The residue that stands out on this site is an aspartate on a helix of the target, with acidic neighbors close by and a tyrosine right after it. It is negatively charged, it is exposed to the binder, and next to it the surface turns greasy, with methionine, proline and phenylalanine side chains. A binder here has to satisfy both characters at once. The target is a tail fiber assembly protein from Pantoea, and the binder is a 77-residue helical miniprotein.

Target sequence: MKIYYSLNSQGFYPEEMFDDYKAAGSLPDDLNEISQKKYEAFFNPPEGYGAVFDEKGPRITKLPGIDHIAVAENQRQIRLAEIGPATSTLQTKLLMGRKLTAEESSKLNSWMDYSDQLNELDISGAPEISWPDKPQEKSPH

Starting binder sequence: SSEEEREELREFFREEVREFLEEFREEEGRVLNENQLRRFLEEFLFSLDPEARRLFLALFPTPADYRYFMREVREEQ

Structure prediction before any mutation:
Amino acid sequence: MKIYYSLNSQGFYPEEMFDDYKAAGSLPDDLNEISQKKYEAFFNPPEGYGAVFDEKGPRITKLPGIDHIAVAENQRQIRLAEIGPATSTLQTKLLMGRKLTAEESSKLNSWMDYSDQLNELDISGAPEISWPDKPQEKSPH
Amino acid sequence: SSEEEREELREFFREEVREFLEEFREEEGRVLNENQLRRFLEEFLFSLDPEARRLFLALFPTPADYRYFMREVREEQ
């Protein structure tokens, strides 16, 4: 699907609707093609970026005053905070002196490996961060 | 076509947009910013068959026209 935009109207015009806009008399004469990748990014910008549609056209840009390291650190803390709830029952069993099954031990170790990966992750290259995948719900065994 | 017919179509589309917006809001649960409104309008336009779409665009030929219309529908919520 080809998408166009107009600087004059500050709007997007899918090629599939051109006949409809022509019939309404409102198809602009200043149409410019935008790639599908840029169009999708405009509506779902990466974290730390904002979408702008002004006299220079549609684009994404780094938000002014964004500390990308601080944003990445917050993202790390959010992921780390998921570990406690995901492992709380297993941790309680250990504190009470109960035995974990082999499956329960594997699950807990997977979450601990995830924690280590998060804590060791170098975020100095923010906002381009390769976040580790969360452990799967089931362990293969 | 008569002005009366245009007003009837306008009321029809007001109700269609209201119903579509209600479904959209239930999923989002919040007020839409300007770019989210652009996405909503695109999704709404694509949800219409081609003939209904042409009637809608004839009533609201410019972005300003349907932004104003969308604001009116939201305020009635």

Everything below, structures and outcomes alike, comes from a structure prediction model; nobody measured binding in an assay.

That aspartate is the target's D20. In the starting model, two binder arginines on helix 3, R53 and R54, both formed salt bridges with it, and the binder's L57 lay against D20 and Y21. Helix 2 of the binder covered the rest: N35, R38 and R39 worked around the target's F42, F43 and the strand at Q10 to F12, E42 hydrogen-bonded to the target's Y39, and L45 and F46 sat on M17, with F46 also on P14. Past helix 3, the binder's P61, P63 and R67 reached the target's S26, S9 and Q10. Each round below changed the working design, meaning the best one so far.

The opening round was R to A at position 39. Once that mutation was in the sequence, predicted affinity was far lower, so the working design stayed as it was. R39, on helix 2, had packed on the target's F43 and hydrogen-bonded to that residue's backbone. Alanine has neither the length nor the polar group to do this, which probably explains the drop. The model gave no trustworthy pose for the variant, so its new contacts are unknown.

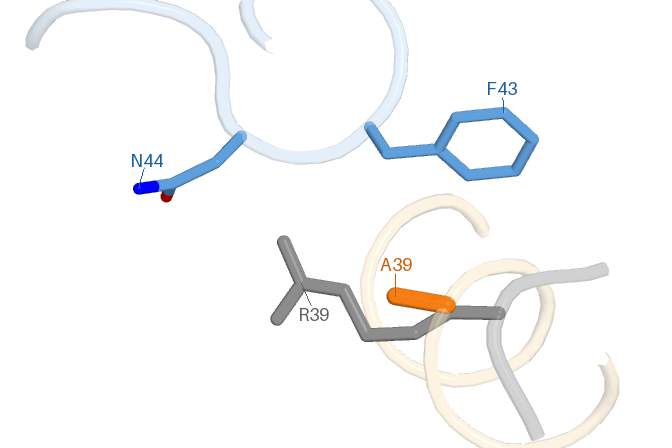
Close-up of R39A near the target's F43 and N44, with the old side chain in gray, the new one in orange and the target's residues in blue. Only one of the repeated predictions is pictured each time, with dashes for its possible hydrogen bonds; some don't hold up in repeat predictions, and the text doesn't count them.

Next came N to A at position 35. It was through this mutation that the binder was modified, and its predicted affinity for the target fell by a large margin; the working design was kept. N35 had rested on the target's F42 and hydrogen-bonded to the backbone of A51. Alanine cannot make a side-chain hydrogen bond, and that loss is the likeliest reason, though again no reliable pose came back to check it against.

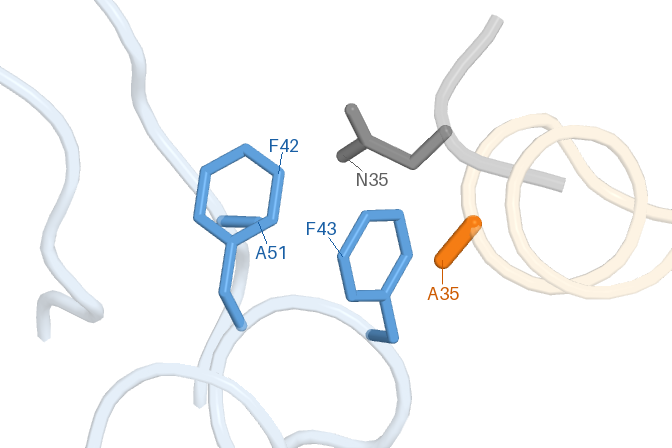
Close-up of N35A, with the target's F42, F43 and A51.

The following round tried P to A at position 63. The variant was predicted to bind the target less avidly than the working design, which therefore stood. P63 sits at the helix 4 end of the interface, where it packed on the target's S9. Alanine is smaller and offers less nonpolar surface, so a thinner contact is a fair guess, but the variant's interface was too uncertain to confirm it.

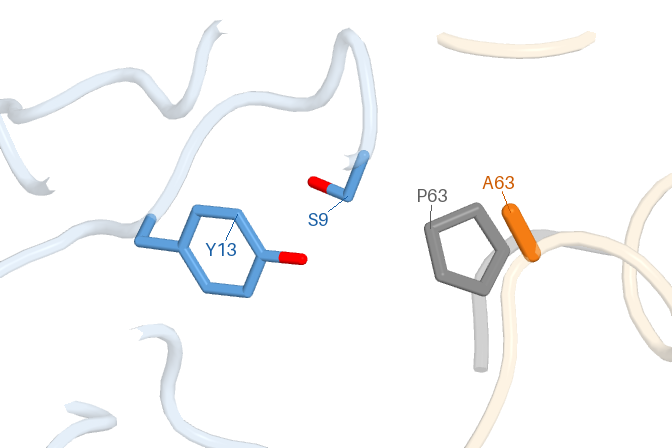
Close-up of P63A, laid onto the earlier design's pose, with the target's S9 and Y13.

Then R to W at position 38. Carrying that mutation, the binder was predicted to bind the target less readily, and it was not taken forward. R38 had hydrogen-bonded to the backbone of the target's Q10 and packed on F12, F43 and F53. Tryptophan might seem at home among phenylalanines, but it is large and rigid, and its bulk may not have fitted there. With no dependable pose, that remains an inference.

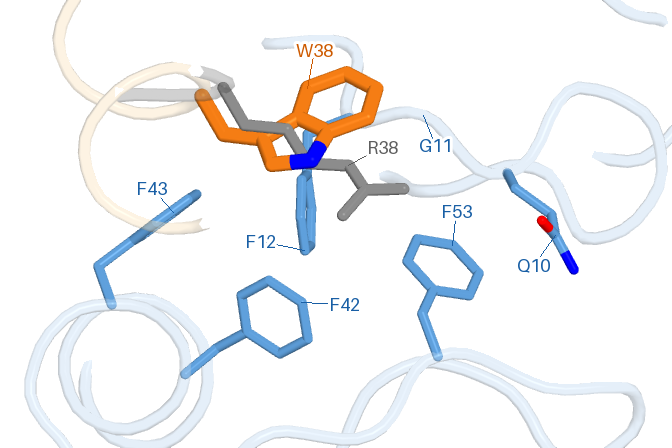
Close-up of R38W, with the target's Q10, G11, F12, F42, F43 and F53.

A triple followed: R to E at position 38, R to A at position 39 and L to V at position 57. According to the structural model, the combination decreased binding to the target, so the working design did not change. R39A had already been costly by itself and probably contributed here, since it gives up the same hold on the target's F43. What R38E and L57V did cannot be separated out, and the model was not sure how the triple variant sat on the target.

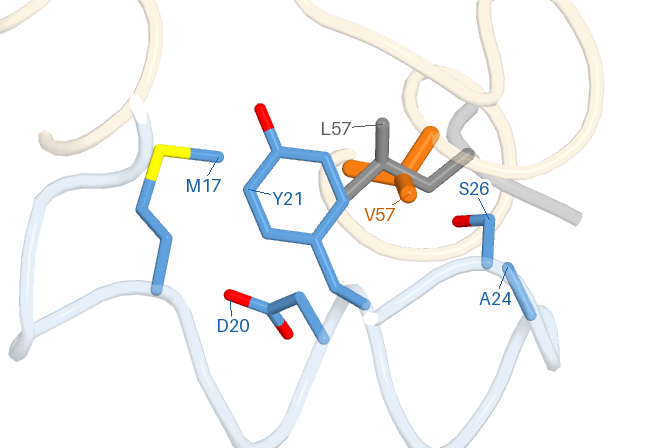
Close-up of L57V, with the target's M17, D20, Y21, A24 and S26.

Attention moved to helix 3 with R to N at position 54. Once this mutation was in the sequence, predicted affinity was far lower, and the working design stayed put. R54 had formed a salt bridge with the target's D20 and packed on D20 and A23. Asparagine is polar but uncharged, so it cannot replace a salt bridge, and that is the probable cause. The new pose itself was not reliable.

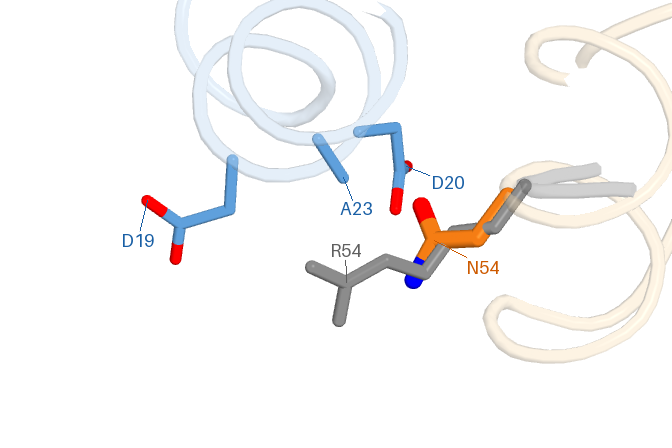
Close-up of R54N, laid onto the earlier design's pose, with the target's D19, D20 and A23.

Another triple came next: E to I at position 42, F to L at position 46 and L to V at position 57. It was through these three mutations that the binder was modified, and its predicted affinity for the target rose by a large margin, so all three were carried forward. E42 gave up its hydrogen bond to the target's Y39, and I42 touched F12, P14 and Y39 only lightly. L46 kept the old contacts with P14 and M17 and added M1, while V57 held D20 and Y21 just as leucine had. Elsewhere, R39 gained a salt bridge with the target's E40, and R53 a hydrogen bond to the backbone of E16. Trading a charged side chain for a greasy one beside this nonpolar patch may have helped, but the three were never tested apart.

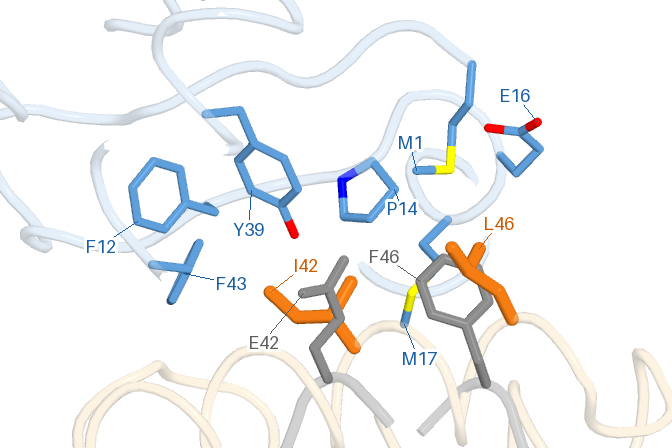
Close-up of F46L and E42I, with the target's M1, F12, P14, E16, M17, Y39 and F43.

On that improved design, the next round was E to D at position 43. The variant was predicted to bind the target more avidly than the working design, and D43 was kept. The contacts don't explain it. Neither the glutamate nor the aspartate, which carry the same charge and differ by one carbon in length, held a steady contact with the target.

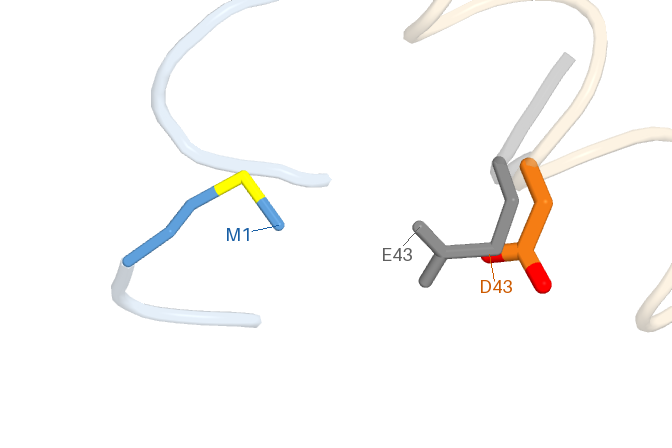
Close-up of E43D, with the target's M1.

Position 38 came back as R to E, this time alone. With that mutation in place, the binder was predicted to bind the target more readily, and E38 joined the working design. The arginine's hydrogen bond to the backbone of Q10 and its packing on F12 and F43 were gone, and E38 only brushed G11. The neighbors shifted, though: N35 swapped a hydrogen bond to the backbone of F42 for packing on that ring, and Q36 picked up hydrogen bonds to N44 and to the backbone of F43. I42 lost F12. Perhaps the new polar contacts at Q36 outweighed what R38 had supplied.

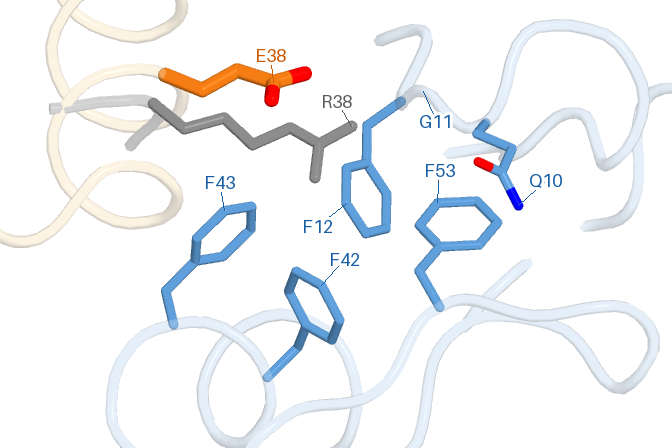
Close-up of R38E, with the target's Q10, G11, F12, F42, F43 and F53.

Then three arginines changed together: R to H at position 39, R to L at position 53 and R to Y at position 54. According to the structural model, this strongly decreased binding to the target, and the working design was retained. Before the change, R39 had a salt bridge with the target's E40, R53 had them with E16 and D20, and R54 had one with D20. Leucine and tyrosine carry no positive charge, so the acidic helix probably lost its partners. The model could not place the variant with confidence, and the three shares can't be divided.

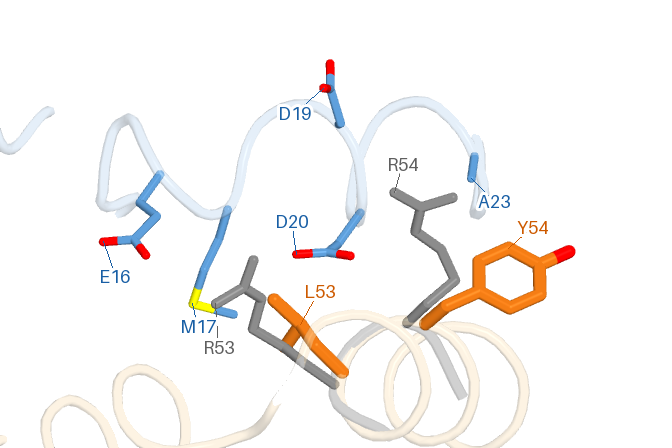
Close-up of R54Y and R53L, laid onto the earlier design's pose, with the target's E16, M17, D19, D20 and A23.

The next set was I to L at position 42, L to K at position 46 and P to A at position 63. Once these were in the sequence, predicted affinity was far lower, and none was kept. L42 actually gained neighbors, packing on the target's F12, Y39 and F43 in place of P14. K46, however, lost M1 and M17, and A63 kept S9 but lost G11 and Y13. Q36 also dropped both of its hydrogen bonds. A charged lysine is a poor match for methionines, which may be part of the story, but the three mutations came as a package.

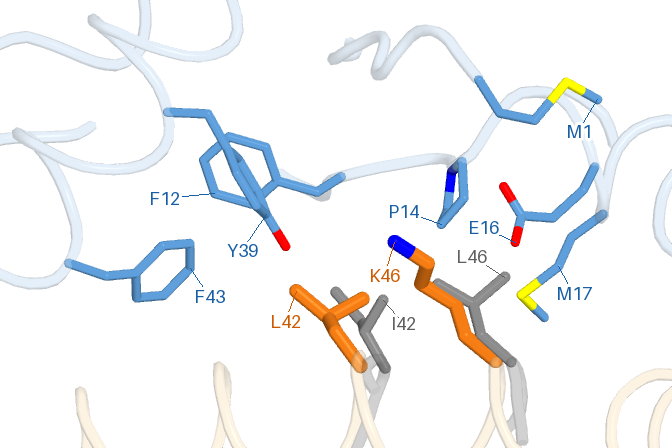
Close-up of L46K and I42L, with the target's M1, F12, P14, E16, M17, Y39 and F43.

After that came N to D at position 35, R to M at position 39 and R to K at position 54. It was through this trio that the binder was modified, and its predicted affinity for the target fell sharply, leaving the working design in place. D35 lost the steady packing N35 had on F42 and F43. M39 still packed on Y39 and F43, but without the salt bridge to E40. K54 kept its positive charge yet touched D20 and A23 only faintly. Weaker charge pairing is a plausible reason, with no way to rank the three.

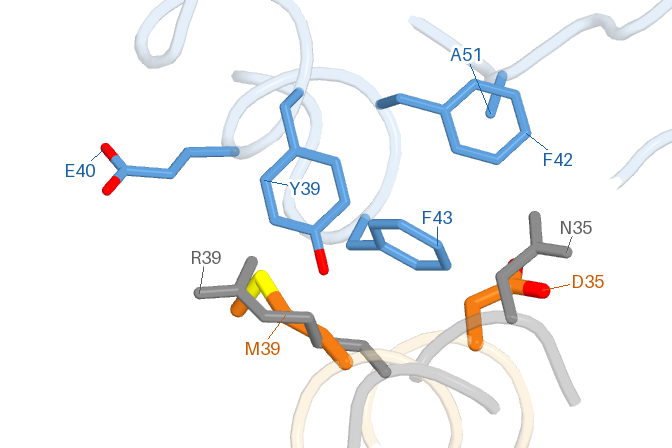
Close-up of R39M and N35D, with the target's Y39, E40, F42, F43 and A51.

A single mutation followed on helix 4, Y to L at position 66. The variant was predicted to bind the target about as well as the working design, so nothing was replaced. Y66 had packed on the target's Y21 and hydrogen-bonded to it; L66 could make no such bond and touched Y21 only lightly. That contact probably contributes little to the predicted binding.

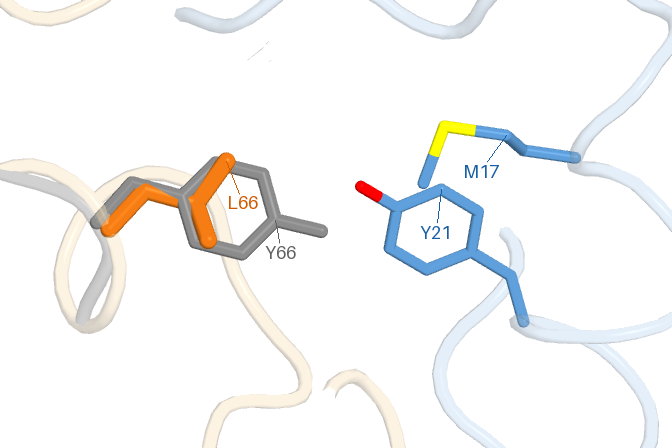
Close-up of Y66L, with the target's M17 and Y21.

The loop was next, with P to Y at position 61. Carrying that mutation, the binder was predicted to bind the target much less readily, and P61 was kept. The backbone hydrogen bond from position 61 to the target's S26 survived, so its loss can't be the reason. Instead, Q36 lost its hydrogen bonds to N44 and to the backbone of F43, L46 lost E16, and E38 moved onto F43. Tyrosine's extra bulk may have disturbed the fit, but the contacts only partly account for so large a drop.

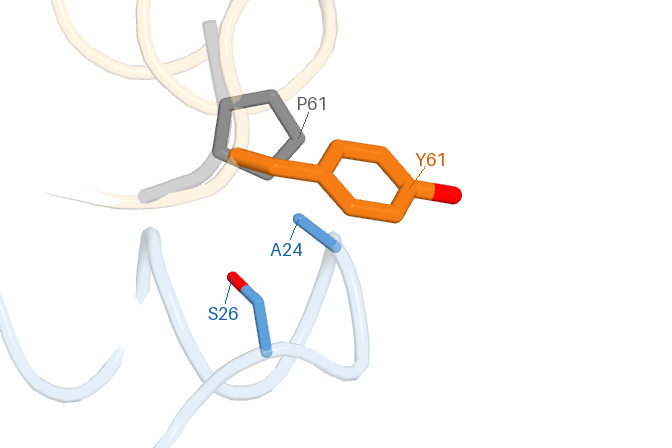
Close-up of P61Y, with the target's A24 and S26.

R to Y at position 54 then got a round of its own. According to the structural model, it greatly decreased binding to the target, and the arginine stayed. Y54 still packed on A23, but the salt bridge and the packing on D20 were gone. Tyrosine is neutral, so D20 lost one of its two charged partners, which is the likely cost.

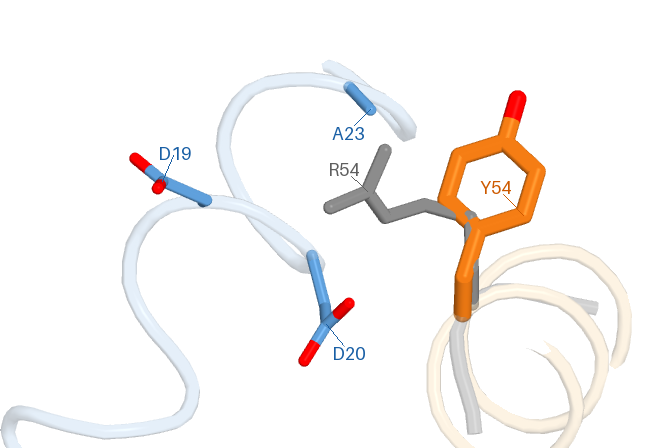
Close-up of R54Y, with the target's D19, D20 and A23.

Back on helix 2, the mutation was Q to R at position 36. Once it was in the sequence, predicted affinity was lower, and the working design was unchanged. Q36 had hydrogen-bonded to N44 and to the backbone of F43; R36 only grazed those two residues. N35 also left the F42 ring for its backbone, E38 packed on F43, and Y66 lost Y21. The longer, charged side chain probably could not replace glutamine's hydrogen bonds.

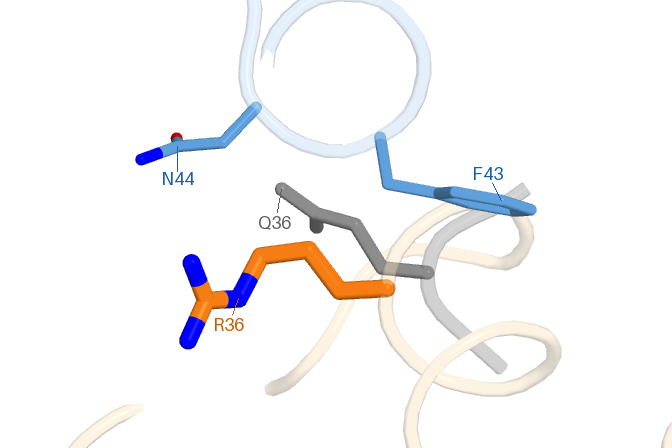
Close-up of Q36R, with the target's F43 and N44.

Position 46 was revisited with L to I. It was through this mutation that the binder was modified, and its predicted affinity for the target held steady, so L46 remained. I46 kept M1, P14 and M17 and lost only the packing on E16. The two side chains are equally greasy and the same size, which fits the lack of change.

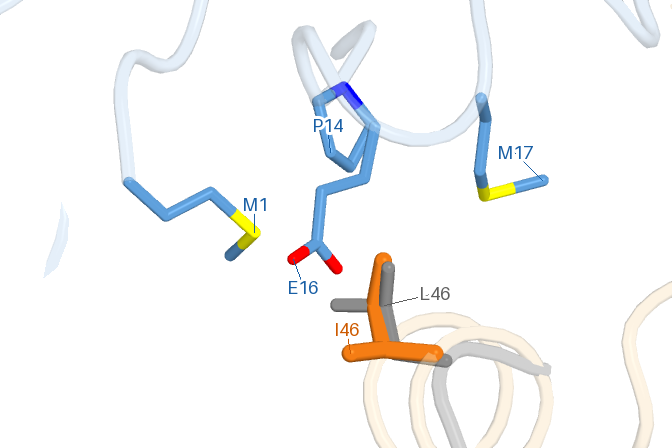
Close-up of L46I, with the target's M1, P14, E16 and M17.

One more triple was tried: L to Y at position 45, V to R at position 57 and Y to S at position 66. The variant was predicted to bind the target far less avidly than the working design, and it was set aside. On paper, two of the mutations added something: Y45 kept M17 and gained a hydrogen bond to D20, and R57 kept D20 and Y21 and gained a hydrogen bond to Y21. S66 lost its steady contact, while farther off N35 let go of F42 and Q36 lost both hydrogen bonds. Those losses may matter, but the contacts don't settle which mutation was responsible.

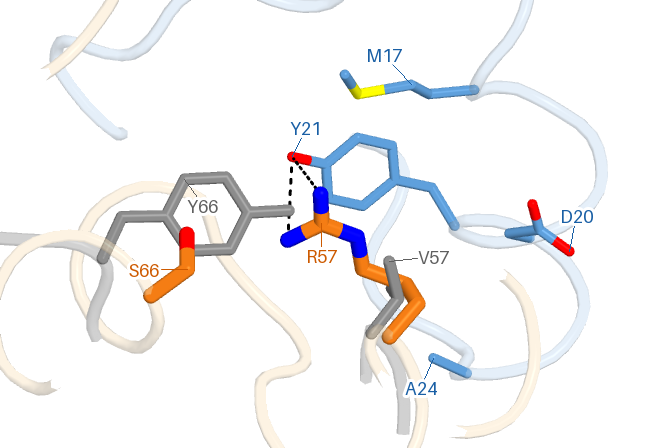
Close-up of V57R and Y66S, with the target's M17, D20, Y21 and A24.

That leaves the design with E38, I42, D43, L46 and V57 as the overall best, predicted to bind far better than the start, with an interface the model was confident in.

Final binder sequence: SSEEEREELREFFREEVREFLEEFREEEGRVLNENQLERFLIDFLLSLDPEARRLFVALFPTPADYRYFMREVREEQ

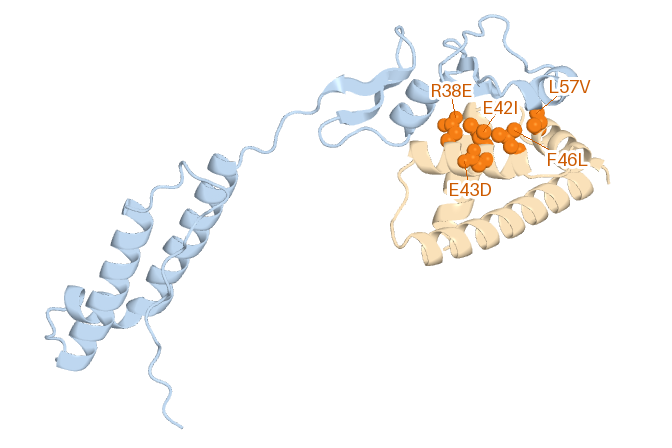
The whole final complex, with the target in pale blue, the binder in pale orange and the side chains that differ from the start as orange spheres.

So what does this target want? Around D20 and E16, the predictions favor positive charge. R54 has the clearest case, since asparagine and tyrosine were each far worse alone; lysine appeared only in a losing combination. R53 makes similar contacts, but it was changed only alongside other arginines, so its own weight is unproven. R39 belongs with them: alanine alone was far worse, and its place beside F43 and E40 suits a long, positively charged side chain.

Around F42, F43 and N44, the predictions favor compact polar side chains that can hydrogen-bond, asparagine at 35 and glutamine at 36. Several losing variants also lost Q36's hydrogen bonds, a pattern worth watching rather than a proven cause. At 38, glutamate beat arginine in the later design, while tryptophan did worse than arginine in the starting one.

Against M1, P14 and M17, position 46 wants a medium-sized greasy side chain, with leucine and isoleucine predicted equal. Isoleucine at 42 and valine at 57 arrived in a successful group, so their separate credit is open. Keep the prolines at 61 and 63, where single changes were predicted to hurt. Position 66 looks tolerant of leucine, and the gain from aspartate at 43 has no explanation in the contacts. Above all, the predictions advise against neutralizing the arginines that face the acidic helix, putting bulk at 61, or trading Q36 for a longer charged side chain.